Mutations of a minibinder against a leucine rich repeat variant

The target was a leucine rich repeat variant from Betaproteobacteria, with the sequence: MQALVRPIAEHHALYELTRPSSMKAAGRSKVLTCADDFRQLLEERPVDPAKLKGVMASATVWWDVLERHPDAAVWVAANRTIPDEIVRHLASHARIQVRTAVASNPEMSDEVLIALAHDKSDLVRMRVACNAQTSRAVLADLVADPCVVVSKHAQARLQHDINGVMLPASYLDEVSMFDLLH

The starting minibinder had the sequence: SEEEFLKKMLKLPNKAEFLVKFAEYEEMMKKAPPEEKERLEILYFKTFAAFLLRVEEKEEAEAQ

The two are predicted to dock like this:
């Protein structure tokens, strides 16, 4: 039962992958040719989140990563370059951690965020409310969310956006690793 | 401190207990100086996200 204790590297990686840092052009230039190349990046120490978020690959390579390295799905979900078919697959993934990574990804389309705004997980819907790309229409839907924290956060974002200020998603990324590890 | 309060909330066993303590934390935010409100709100959302990840993944594992 590997799920009893989460590896520190996985928690640290989730924190780093969910930060709203801008991707520099240099990080997006690398193209993987096989699934094992992605696995090697995951095994580097220390983990380099910028490479993981920016590395490019064909849809075929991404599918191969997911098939051969299923525990890498969170890292695939956080990648800023994955094709729409991969995003849609991960947005319906059985693991909440994978769907959360999709909801936190700053490159997600409105279509994906609309779907995740109806996710059964309070965490996933909260991440949609915090995602910088989430439209005002989706935020308005989340104001009626049954979880009071989600609805209050969505309301605060709409109010701040009306006043010219939105809560940046970077704040939520920074706390998750700190609080999980301490 | 507020950070110690939130660390204790992170360890609570379920959402109902967390949300009860959230009301107490919310009052602390309302009383805080304006320059501290944003920081305290950010700490709360980070804590809640971490809490939900732990509790909801446990619920998923137990359901399977």
């Amino acid at each position: 039962m590997q799920a009893l204790v989460r590896p520190i590297a996985e928690h640290h990686a989730l924190y780093e992958l969910t930060r709203p840092s801008s991707m520099k052009a240099a990080g997006r230039s690398k193209v993987l040719t096989c699934a094992d190349d992605f696995r090697q990046l995951l095994e580097e120490r220390p983990v380099d989140p910028a490479k993981l978020k920016g590395v490019m690959a064909s849809a075929t390579v991404w599918w191969d990563v997911l098939e051969r390295h299923p525990d890498a799905a969170v890292w695939v979900a956080a990648n800023r370059t994955i094709p729409d078919e991969i995003v849609r697959h991960l947005a319906s993934h059985a693991r909440i951690q994978v769907r959360t990574a999709v909801a936190s990804n700053p490159e997600m389309s409105d279509e994906v965020l609309i779907a995740l705004a109806h996710d059964k997980s309070d965490l996933v819907r909260m991440r949609v409310a915090c995602n910088a790309q989430t439209s005002r229409a989706v935020l308005a839907d989340l104001v009626a969310d049954p979880c009071v924290v989600v609805s209050k956060h969505a309301q605060a974002r709409l109010q701040h956006d009306i006043n010219g200020v939105m809560l940046p998603a970077s704040y939520l990324d920074e706390v998750s690793m700190f609080d999980l590890l301490h | 401190s507020e950070e110690e309060f939130l660390k204790k909330m992170l360890k609570l066993p379920n959402k109902a207990e967390f949300l009860v303590k959230f009301a107490e934390y919310e009052e602390m935010m309302k009383k805080a100086p304006p320059e501290e409100k944003e920081r305290l709100e950010i700490l709360y959302f980070k804590t809640f996200a971490a809490f939900l990840l732990r509790v909801e993944e446990k619920e998923e594992a137990e359901a399977q």

None of these binders was made or assayed, and all structures and effects on binding are computed predictions.

The first mutant changed binder leucine 19 to valine. It was predicted to leave binding essentially unchanged. Leu19, on the second helix, had only grazed target Val148 and Val149, and the shorter valine made no lasting contact, so there was probably little to lose. The starting design remained the current lead.

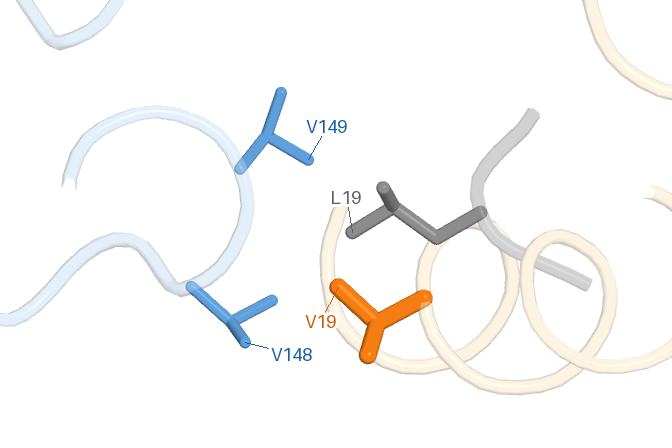
Leucine 19 to valine, with the old side chain in gray, the new one in orange, and target Val148 and Val149 in blue. Only one of the repeated predictions is pictured each time, with dashes for its possible hydrogen bonds; the text counts only contacts that most of the models share.

In the mutant combining threonine 47 to isoleucine with alanine 50 to lysine, predicted recognition of the target was intact. On the third helix, position 47 had no stable target contact with either side chain. Lys50 reached target Asp179 and Leu180, and binder Lys46 gained a salt bridge to that aspartate. The added contacts brought no evident benefit, and neither mutation was kept.

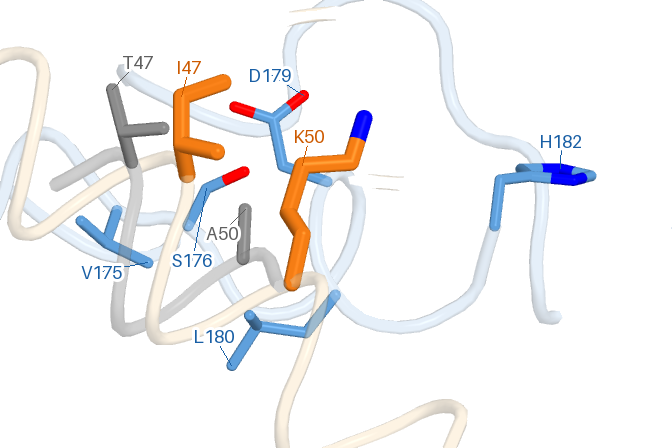
Threonine 47 to isoleucine and alanine 50 to lysine, shown with target Asp179 and Leu180.

The complex with the binder bearing lysine 46 to serine was expected to be about as tight as with the current lead. Lys46 had lain loosely near target Glu174, Val175 and Asp179, whereas serine rested against target Leu172. One minor contribution may have replaced another, and lysine was retained.

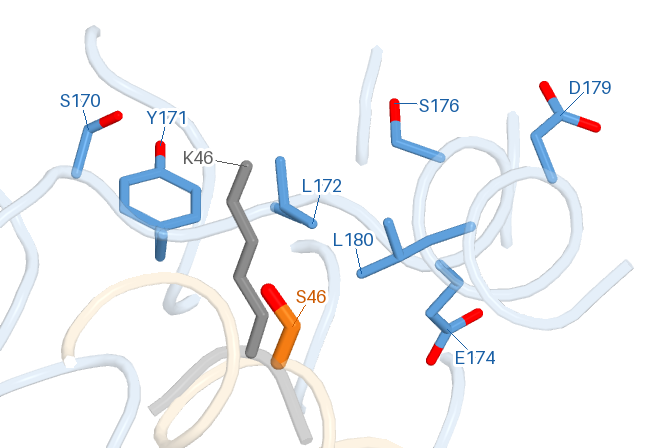
Lysine 46 to serine, shown with target Leu172, Glu174 and Asp179.

The next mutant paired lysine 46 to phenylalanine with leucine 53 to aspartate. It was predicted to hurt binding and was set aside. No reliable bound arrangement emerged, so only the old contacts could be read. Leu53 had sat against target Gln97 and Leu123, where a short, charged side chain would plausibly be costly to bury, although its effect could not be separated from that of Phe46.

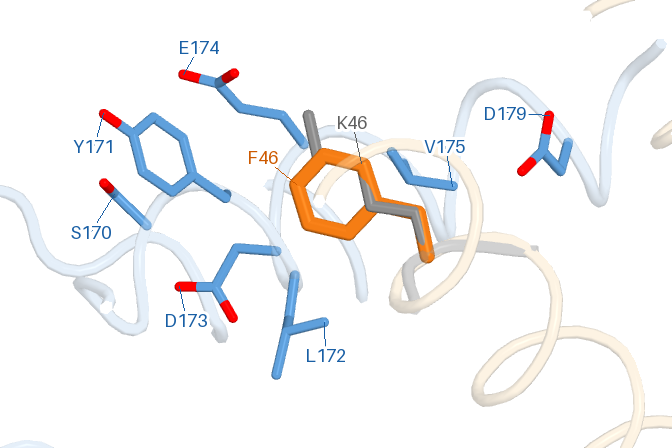
Lysine 46 to phenylalanine, overlaid on the earlier design's pose, with target Glu174, Val175 and Asp179.

In the glutamate 38 to methionine mutant, modelled recognition was about the same. Glu38, on the third helix, had just brushed target Tyr171, and methionine found no consistent partner. The binder shifted, bringing its Leu10 against target Leu181 and its Ala50 against target Met177, but to no net advantage. The mutation was not carried forward.

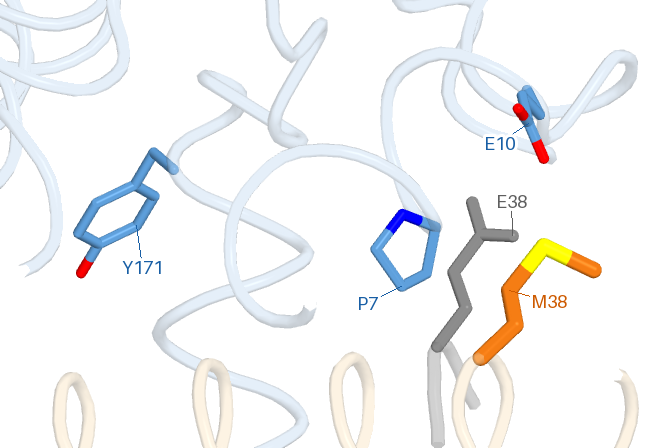
Glutamate 38 to methionine, shown with target Pro7, Glu10 and Tyr171.

With glutamate 38 to valine and alanine 49 to methionine together, the complex was predicted to be tighter than with the current lead. Ala49 had scarcely reached target Leu123, Met126 and Arg127, whereas the long, flexible methionine settled against all three and Cys130. Val38 only skimmed target Leu167. The binder also moved, adding contacts that included its Phe22 with target Lys152. Better filling around position 49 seemed the likelier explanation, though this pair could not establish it. The double mutant became the current lead.

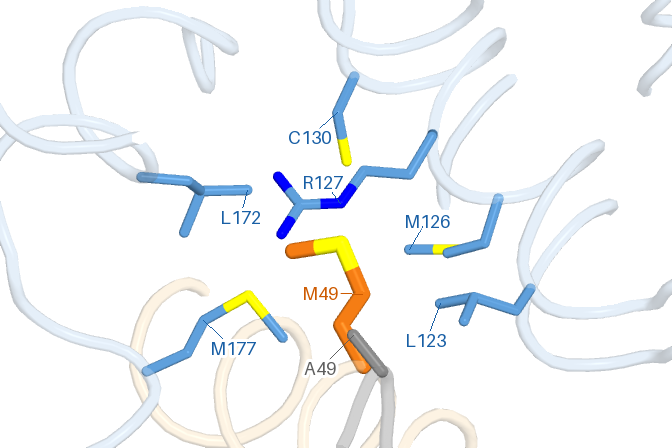
Alanine 49 to methionine, shown with target Leu123, Met126, Arg127 and Cys130.

Phenylalanine 22 to tyrosine came next. It was computed to make little difference to binding. Phe22, on the second helix, had covered target Val148, Val149 and Lys152, while the more polar tyrosine kept only the lysine. Other contacts came and went, with binder Leu19 taking up target Val148, perhaps in compensation. Phenylalanine stayed.

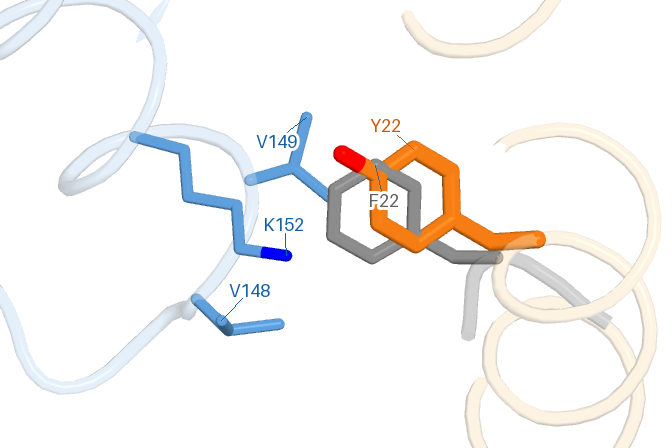
Phenylalanine 22 to tyrosine, shown with target Val148, Val149 and Lys152.

In the phenylalanine 45 to leucine mutant, predicted recognition was far better. Phe45, on the third helix, had contacted target Met126, Val149 and His153. Leucine kept Met126 and His153 and traded Val149 for Val175, while the binder repositioned and gave up some contacts of its Leu10 and Leu53. A smaller, branched hydrophobic group may have let the helix seat more comfortably than the rigid ring had. This mutant became the current lead.

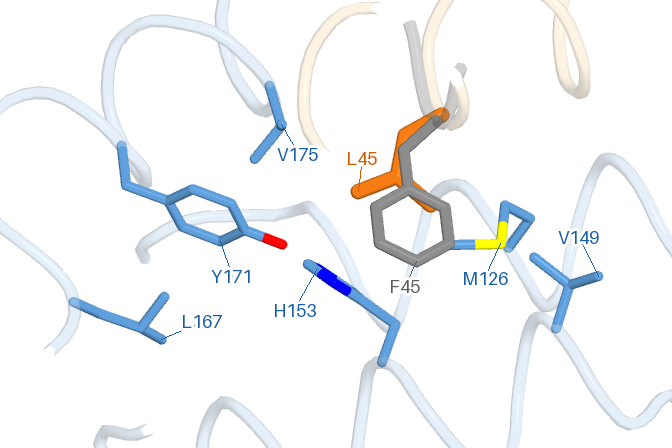
Phenylalanine 45 to leucine, shown with target Met126, Val149, His153 and Val175.

The complex with the binder bearing isoleucine 42 to methionine and leucine 45 to glutamate was expected to be far looser than with the current lead. Ile42 had leaned on target Tyr171 and Glu174, but methionine hardly met the tyrosine. Glu45 hydrogen bonded to target His153 yet lost Val175, and the displaced binder shed contacts at its Phe22 and Phe48. The hydrogen bond probably failed to repay the cost of placing a charge in largely nonpolar surroundings, though either mutation could have contributed. Both were dropped.

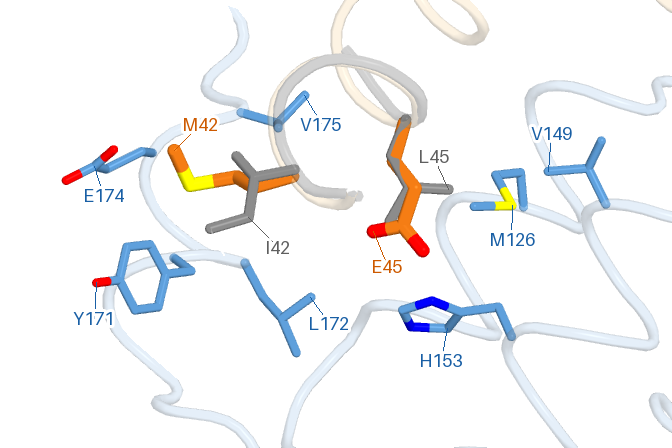
Isoleucine 42 to methionine and leucine 45 to glutamate, shown with target Met126, His153 and Tyr171.

The following mutant returned methionine 49 to alanine. This was predicted to weaken binding. Methionine had spanned target Leu123, Met126, Arg127, Cys130 and Phe178, of which alanine kept only Phe178, and binder Phe22 also lost contacts. Because Val38 was still present, the comparison isolated the value of Met49, presumably as a filler of this patch. Methionine was retained.

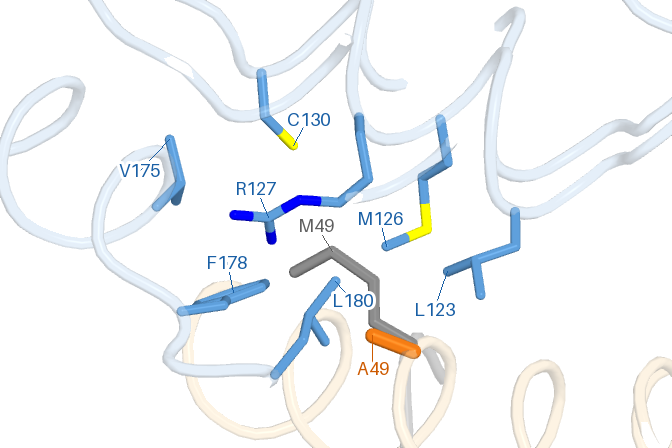
Methionine 49 to alanine, shown with target Leu123, Met126, Arg127, Cys130 and Phe178.

In the mutant carrying glutamate 26 to aspartate and glutamate 56 to phenylalanine, computed recognition was far poorer. The binder could not be placed with confidence. Glu26 had formed a salt bridge with target Lys152, and Glu56 had hydrogen bonded to target Ser121 and the backbone of Asp122. Aspartate has less reach and a phenyl ring cannot make those hydrogen bonds, so either loss might have mattered. Neither mutation was kept.

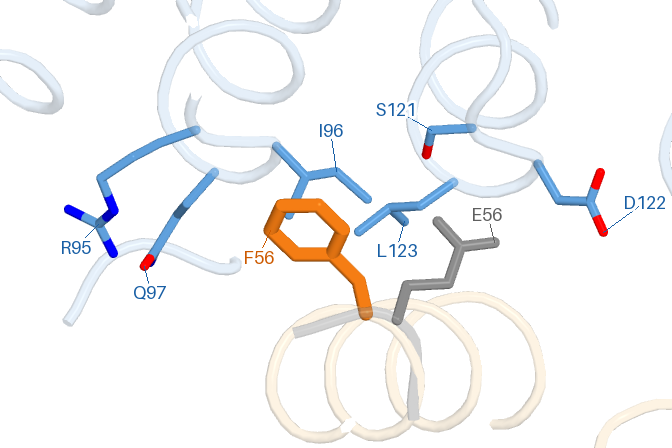
Glutamate 56 to phenylalanine, overlaid on the earlier design's pose, with target Ser121, Asp122 and Leu123.

The binder bearing tyrosine 44 to phenylalanine was predicted to form a tighter complex than the current lead. Both rings lay against target Val149 from the third helix, so the contacts did not explain the gain. Removing the hydroxyl may have spared the cost of stripping water from a polar group beside a hydrophobic surface. This mutant became the current lead.

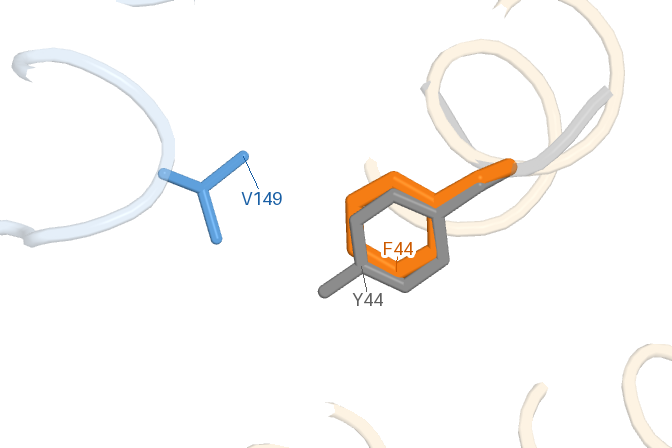
Tyrosine 44 to phenylalanine beside target Val149, with the old binder overlaid on the new pose.

Phenylalanine 22 to histidine was then combined with glutamate 60 to tryptophan. The pair had little predicted effect on binding. His22 held target Val149 but lost Val148 and Lys152. Near the end of the third helix, Trp60 exchanged the glutamate's contacts with target Ile96 for a hydrogen bond to the Ala94 backbone and packing against Arg95, which also formed a salt bridge with binder Glu57. The rearrangement appeared to be an even trade and was not adopted.

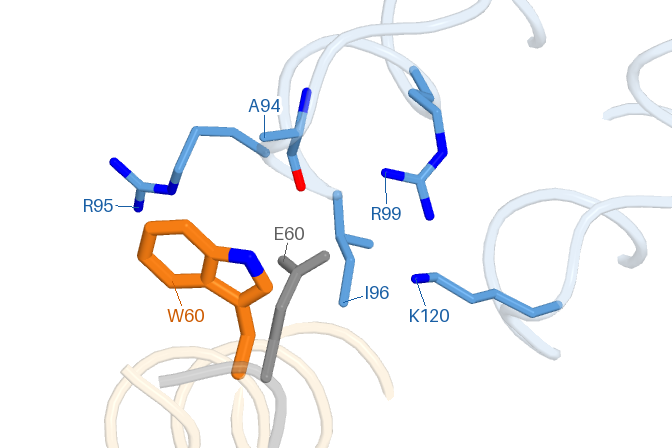
Glutamate 60 to tryptophan in the double mutant, shown with target Ala94, Arg95 and Ile96.

In the lysine 46 to arginine mutant, modelled recognition was preserved. Lys46 by now formed a salt bridge with target Glu174 and touched Phe178, and arginine kept the bridge without the aromatic contact. Together with the earlier tolerance of serine, this suggested a fairly permissive position. The current lead was unchanged.

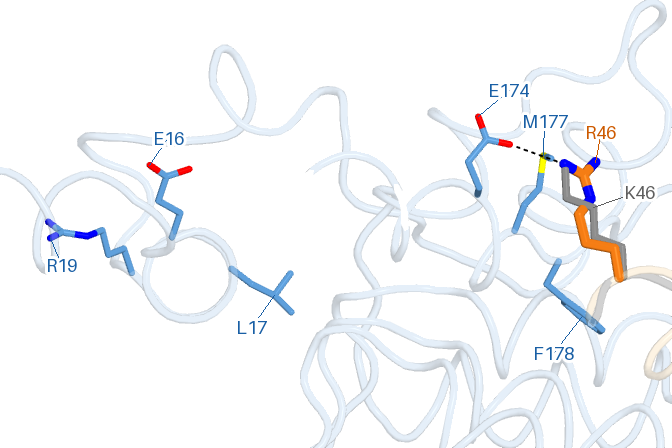
Lysine 46 to arginine, shown with target Glu174 and Phe178.

The complex with the binder bearing glutamate 60 to tryptophan alone was expected to differ little in strength from that of the current lead. Tryptophan again left target Ile96 for Ala94 and Arg95, and binder Glu57 again paired with that arginine. The large ring seemingly offered an equivalent way to meet this loop, and glutamate was kept.

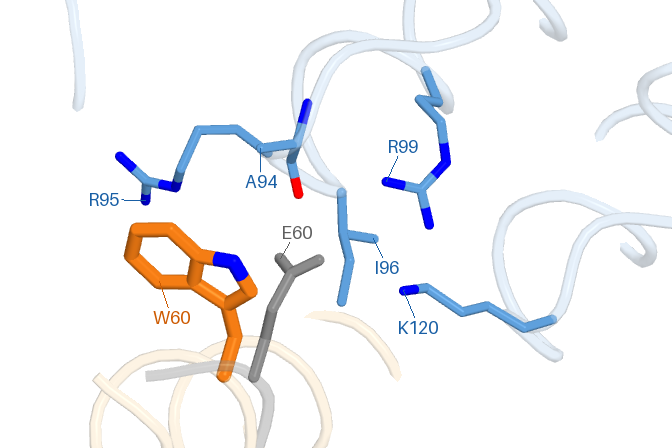
Glutamate 60 to tryptophan alone, shown with target Ala94, Arg95 and Ile96.

Another mutant joined phenylalanine 48 to methionine with glutamate 56 to lysine. It was predicted to hurt binding severely, and no dependable pose was obtained. Phe48 had covered target Met126, Cys147 and Val149, while Glu56 had hydrogen bonded to target Ser121 and the backbone of Asp122 and Leu123. Losing the broad ring, the carboxylate or both could have been responsible, and the mutant was discarded.

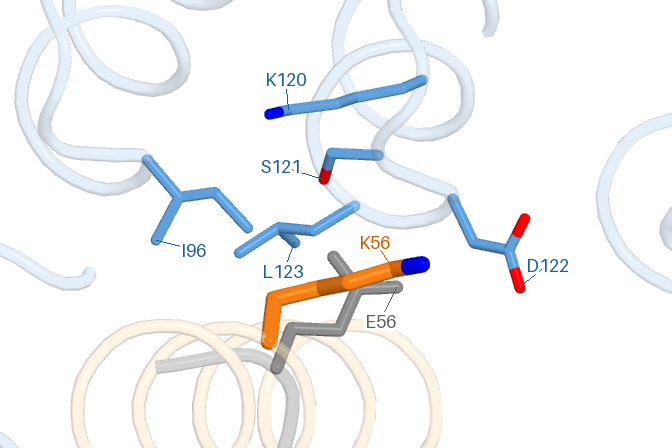
Glutamate 56 to lysine, overlaid on the earlier design's pose, with target Ser121, Asp122 and Leu123.

In the mutant with methionine 49 to arginine and glutamate 57 to lysine, predicted recognition was far poorer. Arg49 hydrogen bonded to the backbone of target Val175, but lost Met126, Cys130 and Phe178 and brought its positive charge close to target Arg127. Lys57 bonded to target Gln97, which glutamate had only grazed. Repulsion and lost packing at position 49 offered a plausible cause, although the mutations were not separated. Neither was kept.

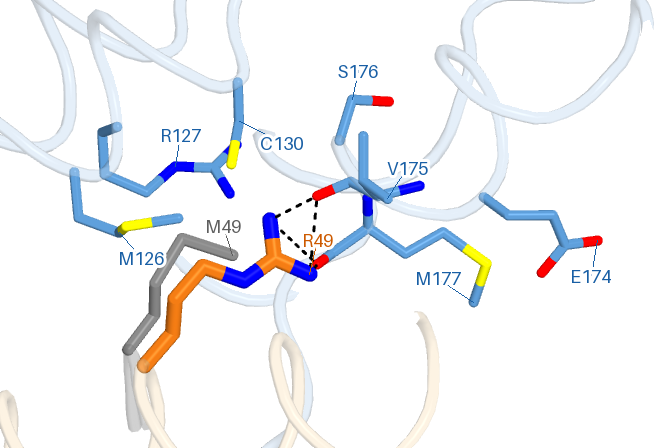
Methionine 49 to arginine, shown with target Met126, Arg127, Cys130 and Val175.

With glutamate 56 to lysine alone, the complex was computed to be far looser than with the current lead. Lysine still touched target Ile96 but lost the hydrogen bonds to Ser121, Asp122 and Leu123, and the binder shifted, losing contacts at its Met49, Leu53 and Glu60. The nearby negative charge of target Asp122 might have seemed to invite a lysine. However, backbone amide NH groups need an acceptor, which glutamate supplies and lysine cannot, and this apparently outweighed charge pairing. Glutamate was retained.

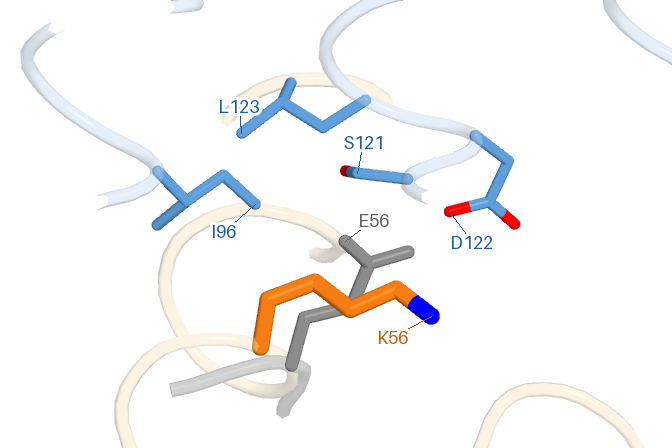
Glutamate 56 to lysine, shown with target Ile96, Ser121, Asp122 and Leu123.

The best design overall carried glutamate 38 to valine, tyrosine 44 to phenylalanine, phenylalanine 45 to leucine and alanine 49 to methionine. It was predicted to bind far better than the starting design, through a confidently modelled interface, and had the sequence: SEEEFLKKMLKLPNKAEFLVKFAEYEEMMKKAPPEEKVRLEILFLKTFMAFLLRVEEKEEAEAQ

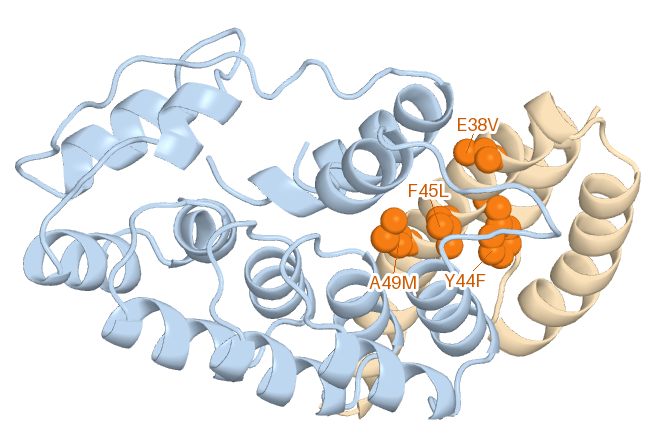
The whole final complex, with the target in pale blue, the binder in pale orange and side chains that differ from the start as orange spheres.

Taken together, the predictions favored a binder whose third helix laid well-fitted hydrophobic side chains across target Leu123, Met126, Val149 and their neighbors. The clearest preferences in the binder were phenylalanine over tyrosine at 44, leucine over phenylalanine at 45, and methionine over alanine at 49. Its Ile42, Phe48, Leu52 and Leu53 completed that face, although none was varied alone. Among polar groups, the predictions favored glutamate at binder position 56, accepting hydrogen bonds from target Ser121 and the adjoining backbone. The second helix added salt bridges from binder Lys15 to target Asp122 and from binder Glu26 to target Lys152, whose individual worth was not established.

Binder positions 19, 22, 38, 47, 50 and 60 tolerated the substitutions tried, and position 46 accepted serine or arginine. The predictions argued most directly against lysine at 56 and a small side chain at 49. On the less certain evidence of double mutants, they also argued against placing charge in the hydrophobic face at 45, 49 or 53, even where the charged residue found a hydrogen bond of its own.